A nanobody against a Vibrio parahaemolyticus sce7726 family protein

One lysine stands out on our target, a sce7726 family protein from Vibrio parahaemolyticus. It sits in a helix and meets our nanobody through a salt bridge, a hydrogen bond and packing. Every structure and outcome here is a model's prediction, not an experimental finding.

The target sequence: MKEYRNEYVYKNAIAEKIVKGRHKMANVAYFTEFRVRKTIADCVVVNGCSTAYEIKTEFDTFYRLKHQLESYRQVFEKVNIVVPESKLSKLKREVDDSIGILVLTNRYTFEEVQPSSIHTDSLKHNLVFDCLNKNEIFDI

The starting nanobody: QVQLVESGGGLVRTGGSLRLSCAASGSIDSHNLMKWYRQAPGLQREWIATILSDGDILYASSVEGRFTGSRENEETVYLYLNNLEPEDTAVYYCEVIELGSNNSYWGQGTQVTVSS

Co-folded model of the target and the binder:
């Protein structure tokens, strides 16, 4: 069944394994399809630091990735890409070491291939704050 | 059960080279990631490289071009440290992450000291 892991499977895995499994749920906010101006981020987690997760499934290409990363770097303090293991070598050529890389395993867990760095120099202030007034806070 | 042992650290002069190794013993999932980190005194642990199960490697920009990783097999990886500078002085650690089980193991570290 691993050939049929669509984006919805990845979003649910982030909610279960990263948000609920890795945090004690002390004021964690989780959003999917988070709209900031003209950008829609697949997943965003806010816990003292805003983190975006871009999902590239087994069926996705990296054609738009550079543009997506540029947009995310203007909005979010940390940016991660989430991929299956089969995409890791191709991804290496598309991102620098400031972008986090997570792999979704066949057991639907995440392992960190490289960590994300906090990236504040290009942030446009207030964008995440404005969006938080309009979005749900993830309750535990 | 699983034991990780780093070795190959030591004292070298600026410009010198070392080869670090990380070897796992016991039963380990052949589908794994082996990651290298270092920690200088008073600093946070820094990720420096990840060796994928197929042998491909990602490097931190701080070491790319000077350090080279390699995978001998599912249980053993190397890190070749070239053109060492005093700021490379640190304890070097490996971590293995089994992708099937999500277990991770850490070694106890090996000291690298670079004198001017």
């Amino acid at each position: 069944m691993k050939e049929y892991r669509n984006e919805y499977v990845y979003k649910n895995a982030i909610a279960e394994k990263i948000v609920k499994g890795r945090h004690k749920m002390a004021n964690v906010a989780y959003f999917t399809e988070f709209r900031v101006r003209k950008t829609i981020a697949d997943c965003v987690v806010v816990n003292g630091c805003s983190t975006a997760y871009e999902i590239k499934t087994e069926f996705d290409t990296f054609y738009r990735l550079k543009h997506q990363l540029e947009s995310y770097r203007q909005v979010f303090e940390k940016v991660n890409i989430v991929v299956p293991e089969s995409k890791l070598s191709k991804l290496k050529r598309e991102v620098d070491d400031s972008i986090g890389i997570l792999v979704l395993t066949n057991r639907y867990t995440f392992e960190e291939v490289q960590p994300s760095s906090i990236h504040t120099d290009s942030l446009k202030h207030n964008l995440v704050f404005d969006c938080l007034n309009k979005n749900e806070i993830f309750d535990i | 059960q699983v034991q990780l042992v780093e070795s190959g650290g030591g004292l070298v002069r600026t410009g010198g080279s070392l080869r670090l190794s990380c070897a796992a013993s016991g039963s380990i999932d052949s589908h794994n990631l082996m990651k290298w980190y270092r920690q200088a005194p008073g600093l946070q642990r820094e990720w420096i490289a990840t060796i994928l199960s197929d042998g491909d490697i990602l490097y931190a920009s701080s070491v790319e071009g000077r350090f080279t990783g390699s995978r001998e097999n599912e249980e053993t990886v190397y890190l070749y440290l070239n053109n060492l500078e005093p700021e490379d002085t640190a304890v070097y650690y490996c971590e293995v992450i089994e992708l099937g089980s999500n277990n991770s193991y850490w070694g106890q570290g090996t000291q690298v000291t670079v004198s001017s």

Numbering runs sequentially along each chain, and residues are the nanobody's unless marked as the target's. That lysine is target K92, held by CDR2. CDR1 reaches target strand residue E112, while CDR3 lies along target R107, T109 and E111. Each candidate is compared with the parent sequence, the best design so far.

1. Swap in H to Y at position 31, K to F at 35 and L to Y at 99, and predicted binding is far weaker. No reliable pose emerges. Phenylalanine cannot replace the K35 salt bridge to target E112, though any of the mutations could be responsible.

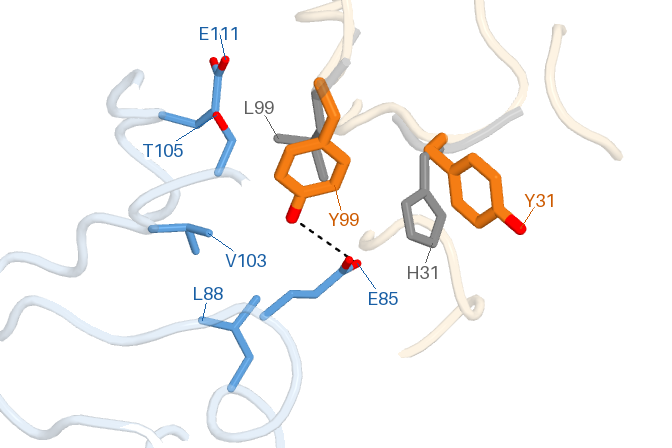
L to Y at 99 and H to Y at 31 near target E85 and E111, with old side chains gray, new ones orange and target residues blue. Here and below, any dashes link polar atoms that lie close in one sampled model; some don't hold up in repeat predictions, and the text doesn't count them.

2. The outcome of L to K at position 52, L to M at 58 and L to G at 99 is a large predicted loss of binding. These leucines lie against target L88, K92 and E111 respectively, so lost packing may explain why the binder has no settled placement.

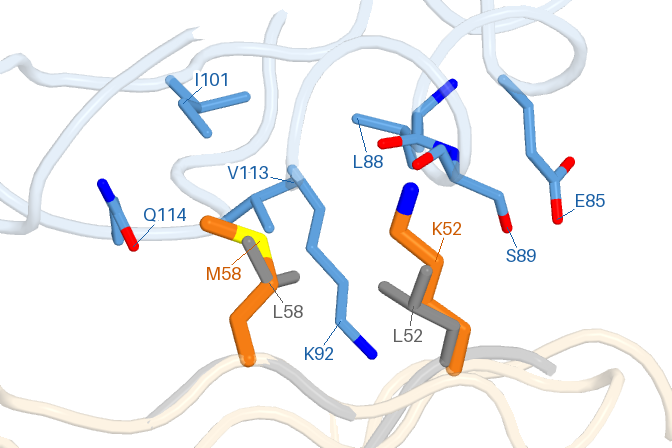
L to K at 52 and L to M at 58, overlaid on the parent's pose near target L88 and K92.

3. Now we evaluate L to I at position 33, and the modelled binder is far looser. This CDR1 leucine only grazes target E112 and V113, yet the pose becomes uncertain. Branching nearer the backbone may disturb the local shape.

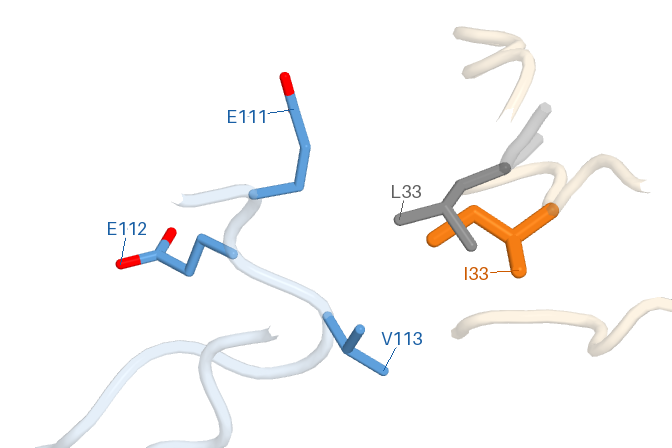
L to I at 33, near target E112 and V113.

4. Swap in K to R at position 35, S to Y at 53 and N to L at 102, and we expect a much weaker binder. The original residues hydrogen-bond to target E112, E85 and T109 respectively. Without a trustworthy pose, we cannot say which bonds survive.

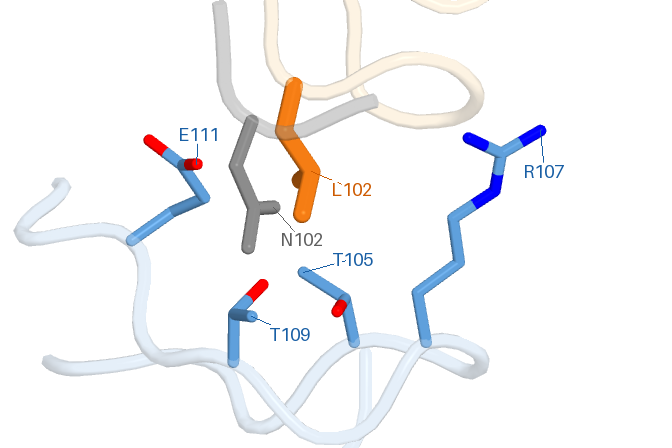
N to L at 102, near target R107 and T109.

5. The outcome of L to M at position 99 is no real change in predicted binding. Packing against target E111 gives way to light contact with target E85, V103 and T105. The K35 salt bridge and S53 hydrogen bond also go, apparently at little net cost. We keep the parent sequence.

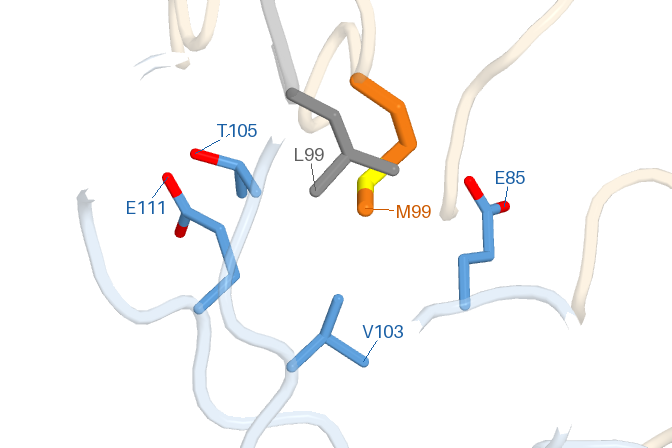
L to M at 99, near target E85 and E111.

6. We evaluate L to N at position 52, D to L at 56 and S to T at 101, and computed binding is far looser, with no dependable pose. The CDR2 chemistry looks reversed: a polar amide replaces the partner of target L88, and a hydrocarbon replaces the acid paired with target K92.

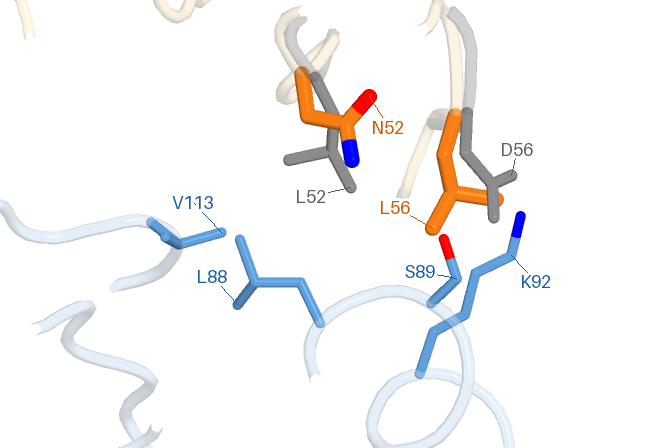
L to N at 52 and D to L at 56, overlaid on the parent's pose near target L88 and K92.

7. Swap in L to Q at position 99, and the binder is predicted to be far weaker. Leucine rests against target E111; with glutamine, the complex is uncertain. Since similarly sized methionine is tolerated, polarity is the likely problem.

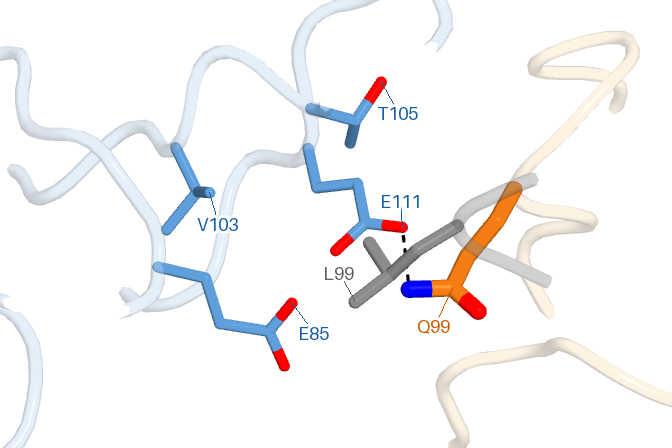
L to Q at 99, near target V103 and E111.

8. The outcome of G to W at position 100 is essentially unchanged predicted binding. Tryptophan merely brushes target E85, N106 and R107, while the backbone hydrogen bond to that arginine and the K35 salt bridge disappear. We stay with glycine.

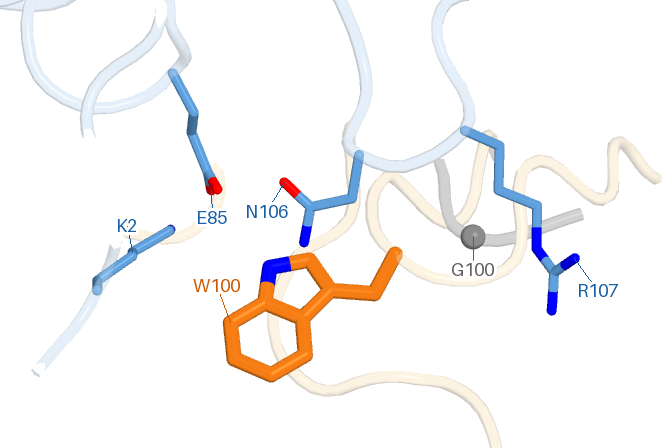
G to W at 100, near target N106 and R107.

9. Our candidate has K to N at position 35, I to D at 57 and G to Q at 100, and modelled binding is much looser, with no clear pose. Positions 57 and 100 bond through their backbones, whereas K35 offers target E112 a charge that asparagine lacks. That loss may contribute.

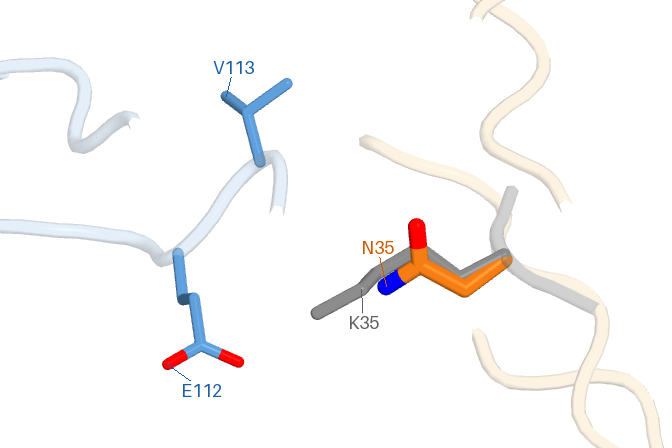
K to N at 35, overlaid on the parent's pose near target E112.

10. Swap in N to K at position 102, and predicted binding is far stronger. Asparagine's hydrogen bond and packing with target T109 vanish, lysine only skims target R107, and L33 now packs against target V113. The binder may seat better, but these contacts hardly explain so large a gain. This becomes the parent sequence.

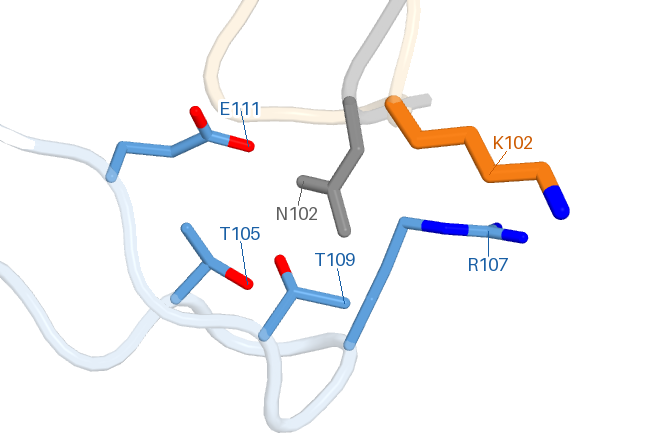
N to K at 102, near target R107 and T109.

11. The outcome of L to I at position 33, L to D at 52 and I to M at 57 is a steep predicted loss of binding, leaving the pose unresolved. The mutation at 33 is already harmful alone, and aspartate probably suits nonpolar target L88 poorly.

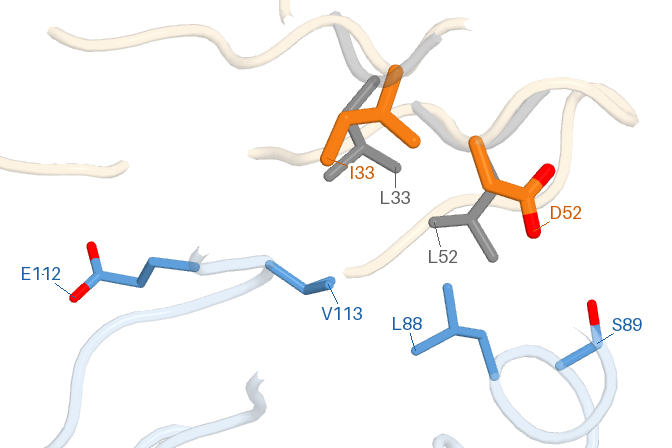
L to D at 52 and L to I at 33, overlaid on the parent's pose near target L88 and V113.

12. We evaluate I to V at position 57, K to A at 102 and S to H at 104, and the modelled binder is tighter. V57 keeps the backbone bond to target K92, and A102 makes only glancing contacts. Where serine had no steady partner, histidine hydrogen-bonds and packs with target E111, a plausible contribution that is never tested alone. All three mutations enter the parent sequence.

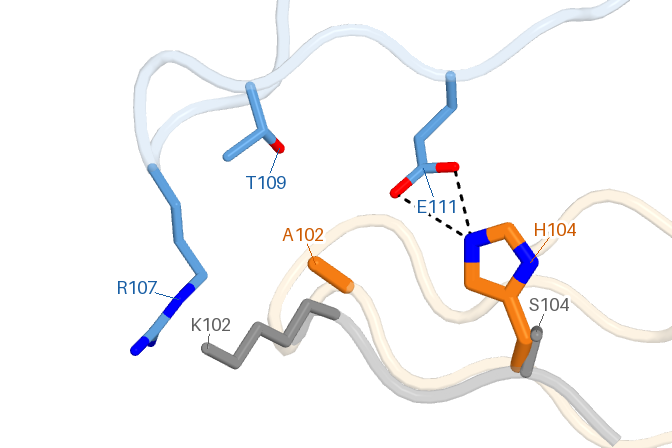
K to A at 102 and S to H at 104, near target T109 and E111.

13. Swap in L to F at position 58, G to D at 100 and H to N at 104, and predicted binding stays level. F58 extends its packing from target K92 to target I101 and V113, and D100 bonds to target N106 and R107. However, N104 lets go of target E111 and L33 loses its packing, perhaps cancelling those gains. Nothing carries forward.

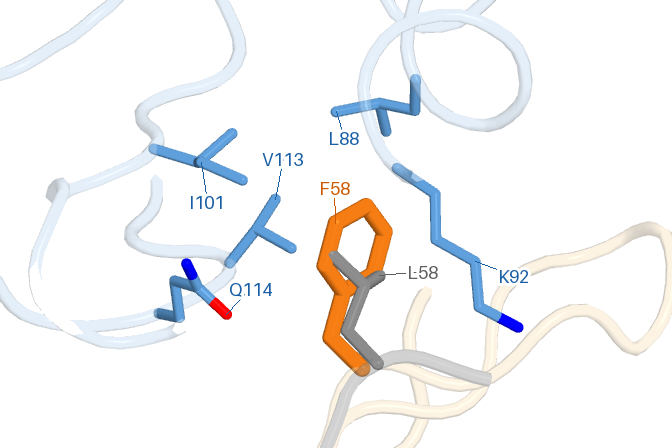
L to F at 58, near target K92, I101 and V113.

14. The outcome of S to T at position 101 is no real change in computed binding. Either side chain scarcely reaches target R107, so the added methyl seems to have little to do. Serine stays.

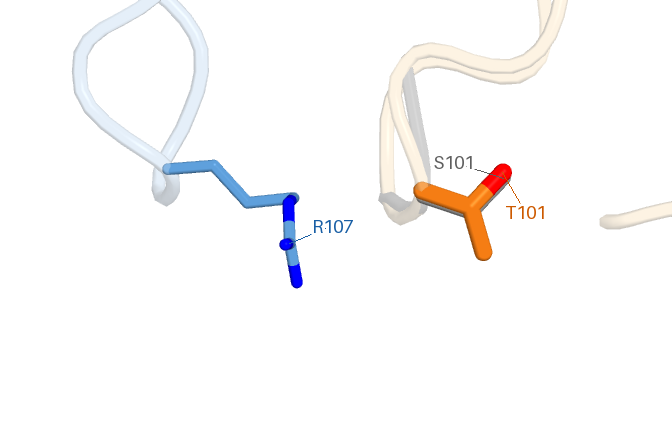
S to T at 101, near target R107.

15. Our candidate has L to W at position 52, S to E at 101 and H to K at 104, and we expect far looser binding. No convincing pose appears. Tryptophan may crowd target L88, and lysine may not reproduce histidine's fit against target E111.

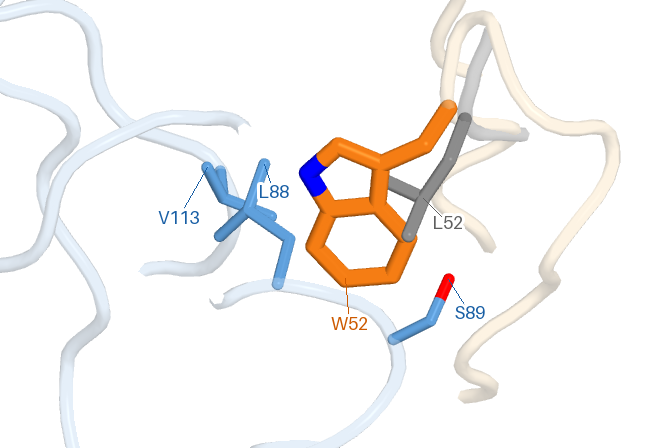
L to W at 52, overlaid on the parent's pose near target L88.

16. Swap in D to N at position 54, and predicted binding matches the parent sequence, which we keep. The amide preserves the hydrogen bond to target S89, suggesting that charge is optional here, although D56 loses its salt bridge to target K92.

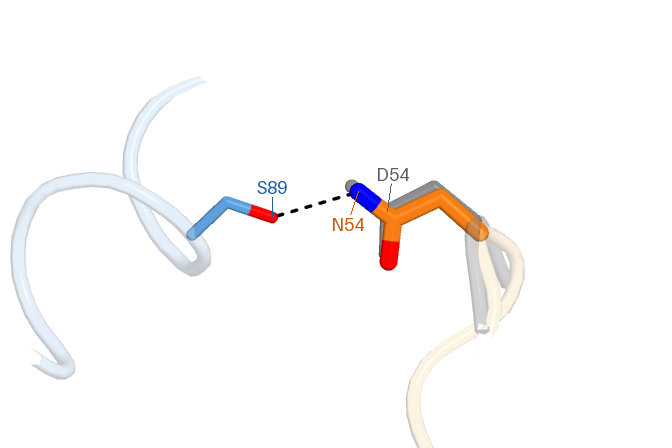
D to N at 54, near target S89.

17. The outcome of H to P at position 31, L to F at 58 and A to G at 102 is similar predicted binding. F58 again broadens its packing, and the S101 backbone bonds to target R107. But positions 31 and 53 lose hydrogen bonds to target E85, and the D56 salt bridge goes. The parent sequence stands.

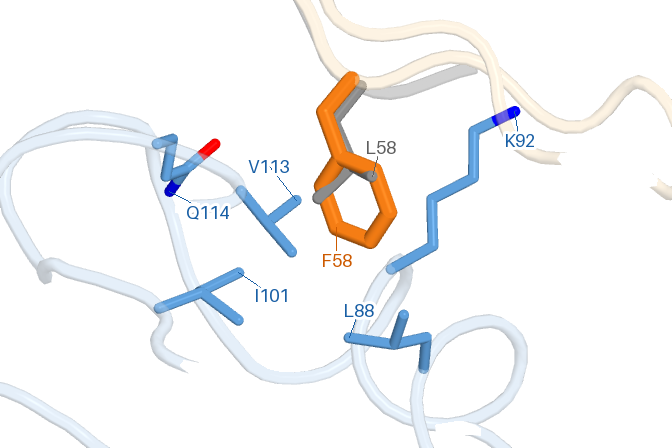
L to F at 58, near target K92, I101 and V113.

18. We evaluate H to P at position 31, L to F at 58 and S to T at 101, and modelled binding is about as tight as before. Wider F58 packing and a T101 backbone bond to target R107 may offset the lost hydrogen bonds to target E85 and lost D56 packing against target K92. We adopt none of these.

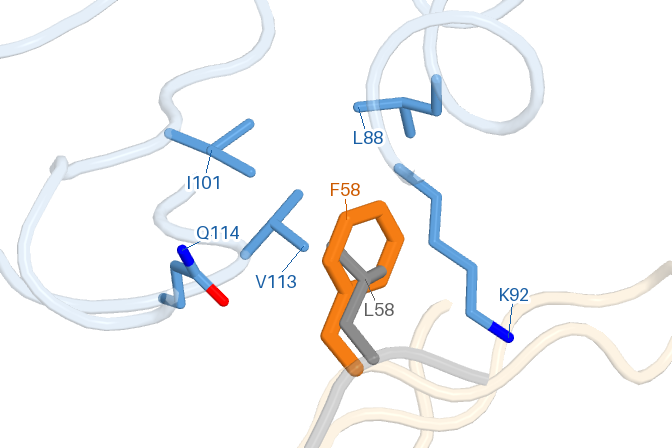
L to F at 58, near target K92, I101 and V113.

The best design is candidate 12, predicted to bind far better than the start, with a confidently modelled interface. It carries I to V at position 57, N to A at 102 and S to H at 104.

Its sequence: QVQLVESGGGLVRTGGSLRLSCAASGSIDSHNLMKWYRQAPGLQREWIATILSDGDVLYASSVEGRFTGSRENEETVYLYLNNLEPEDTAVYYCEVIELGSANHYWGQGTQVTVSS

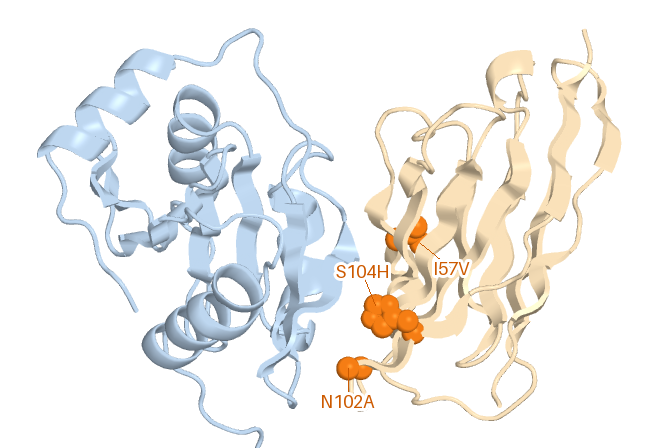
The final complex, with the target pale blue, the binder pale orange and the mutated side chains as orange spheres.

So what does this target want? Along its helical face, the predictions favor leucine at 52 against target L88, hydrogen-bonding side chains at 54 and 56 for target S89, and leucine or phenylalanine at 58 beside target K92. Along its strand, they favor L33 against target V113, K35 at target E112, and a flexible nonpolar residue at 99, probably joined by H104 at target E111. W47, T50 and S61 also carry contacts but go untested.

At 102, the predictions favor moving from asparagine to lysine or, alongside other mutations, alanine, while extra bulk at 100 or 101 brings no gain. They argue against isoleucine at 33 and glutamine at 99. Less certainly, because those mutations come in groups, they also discourage replacing K35 or putting anything polar, charged or oversized at 52.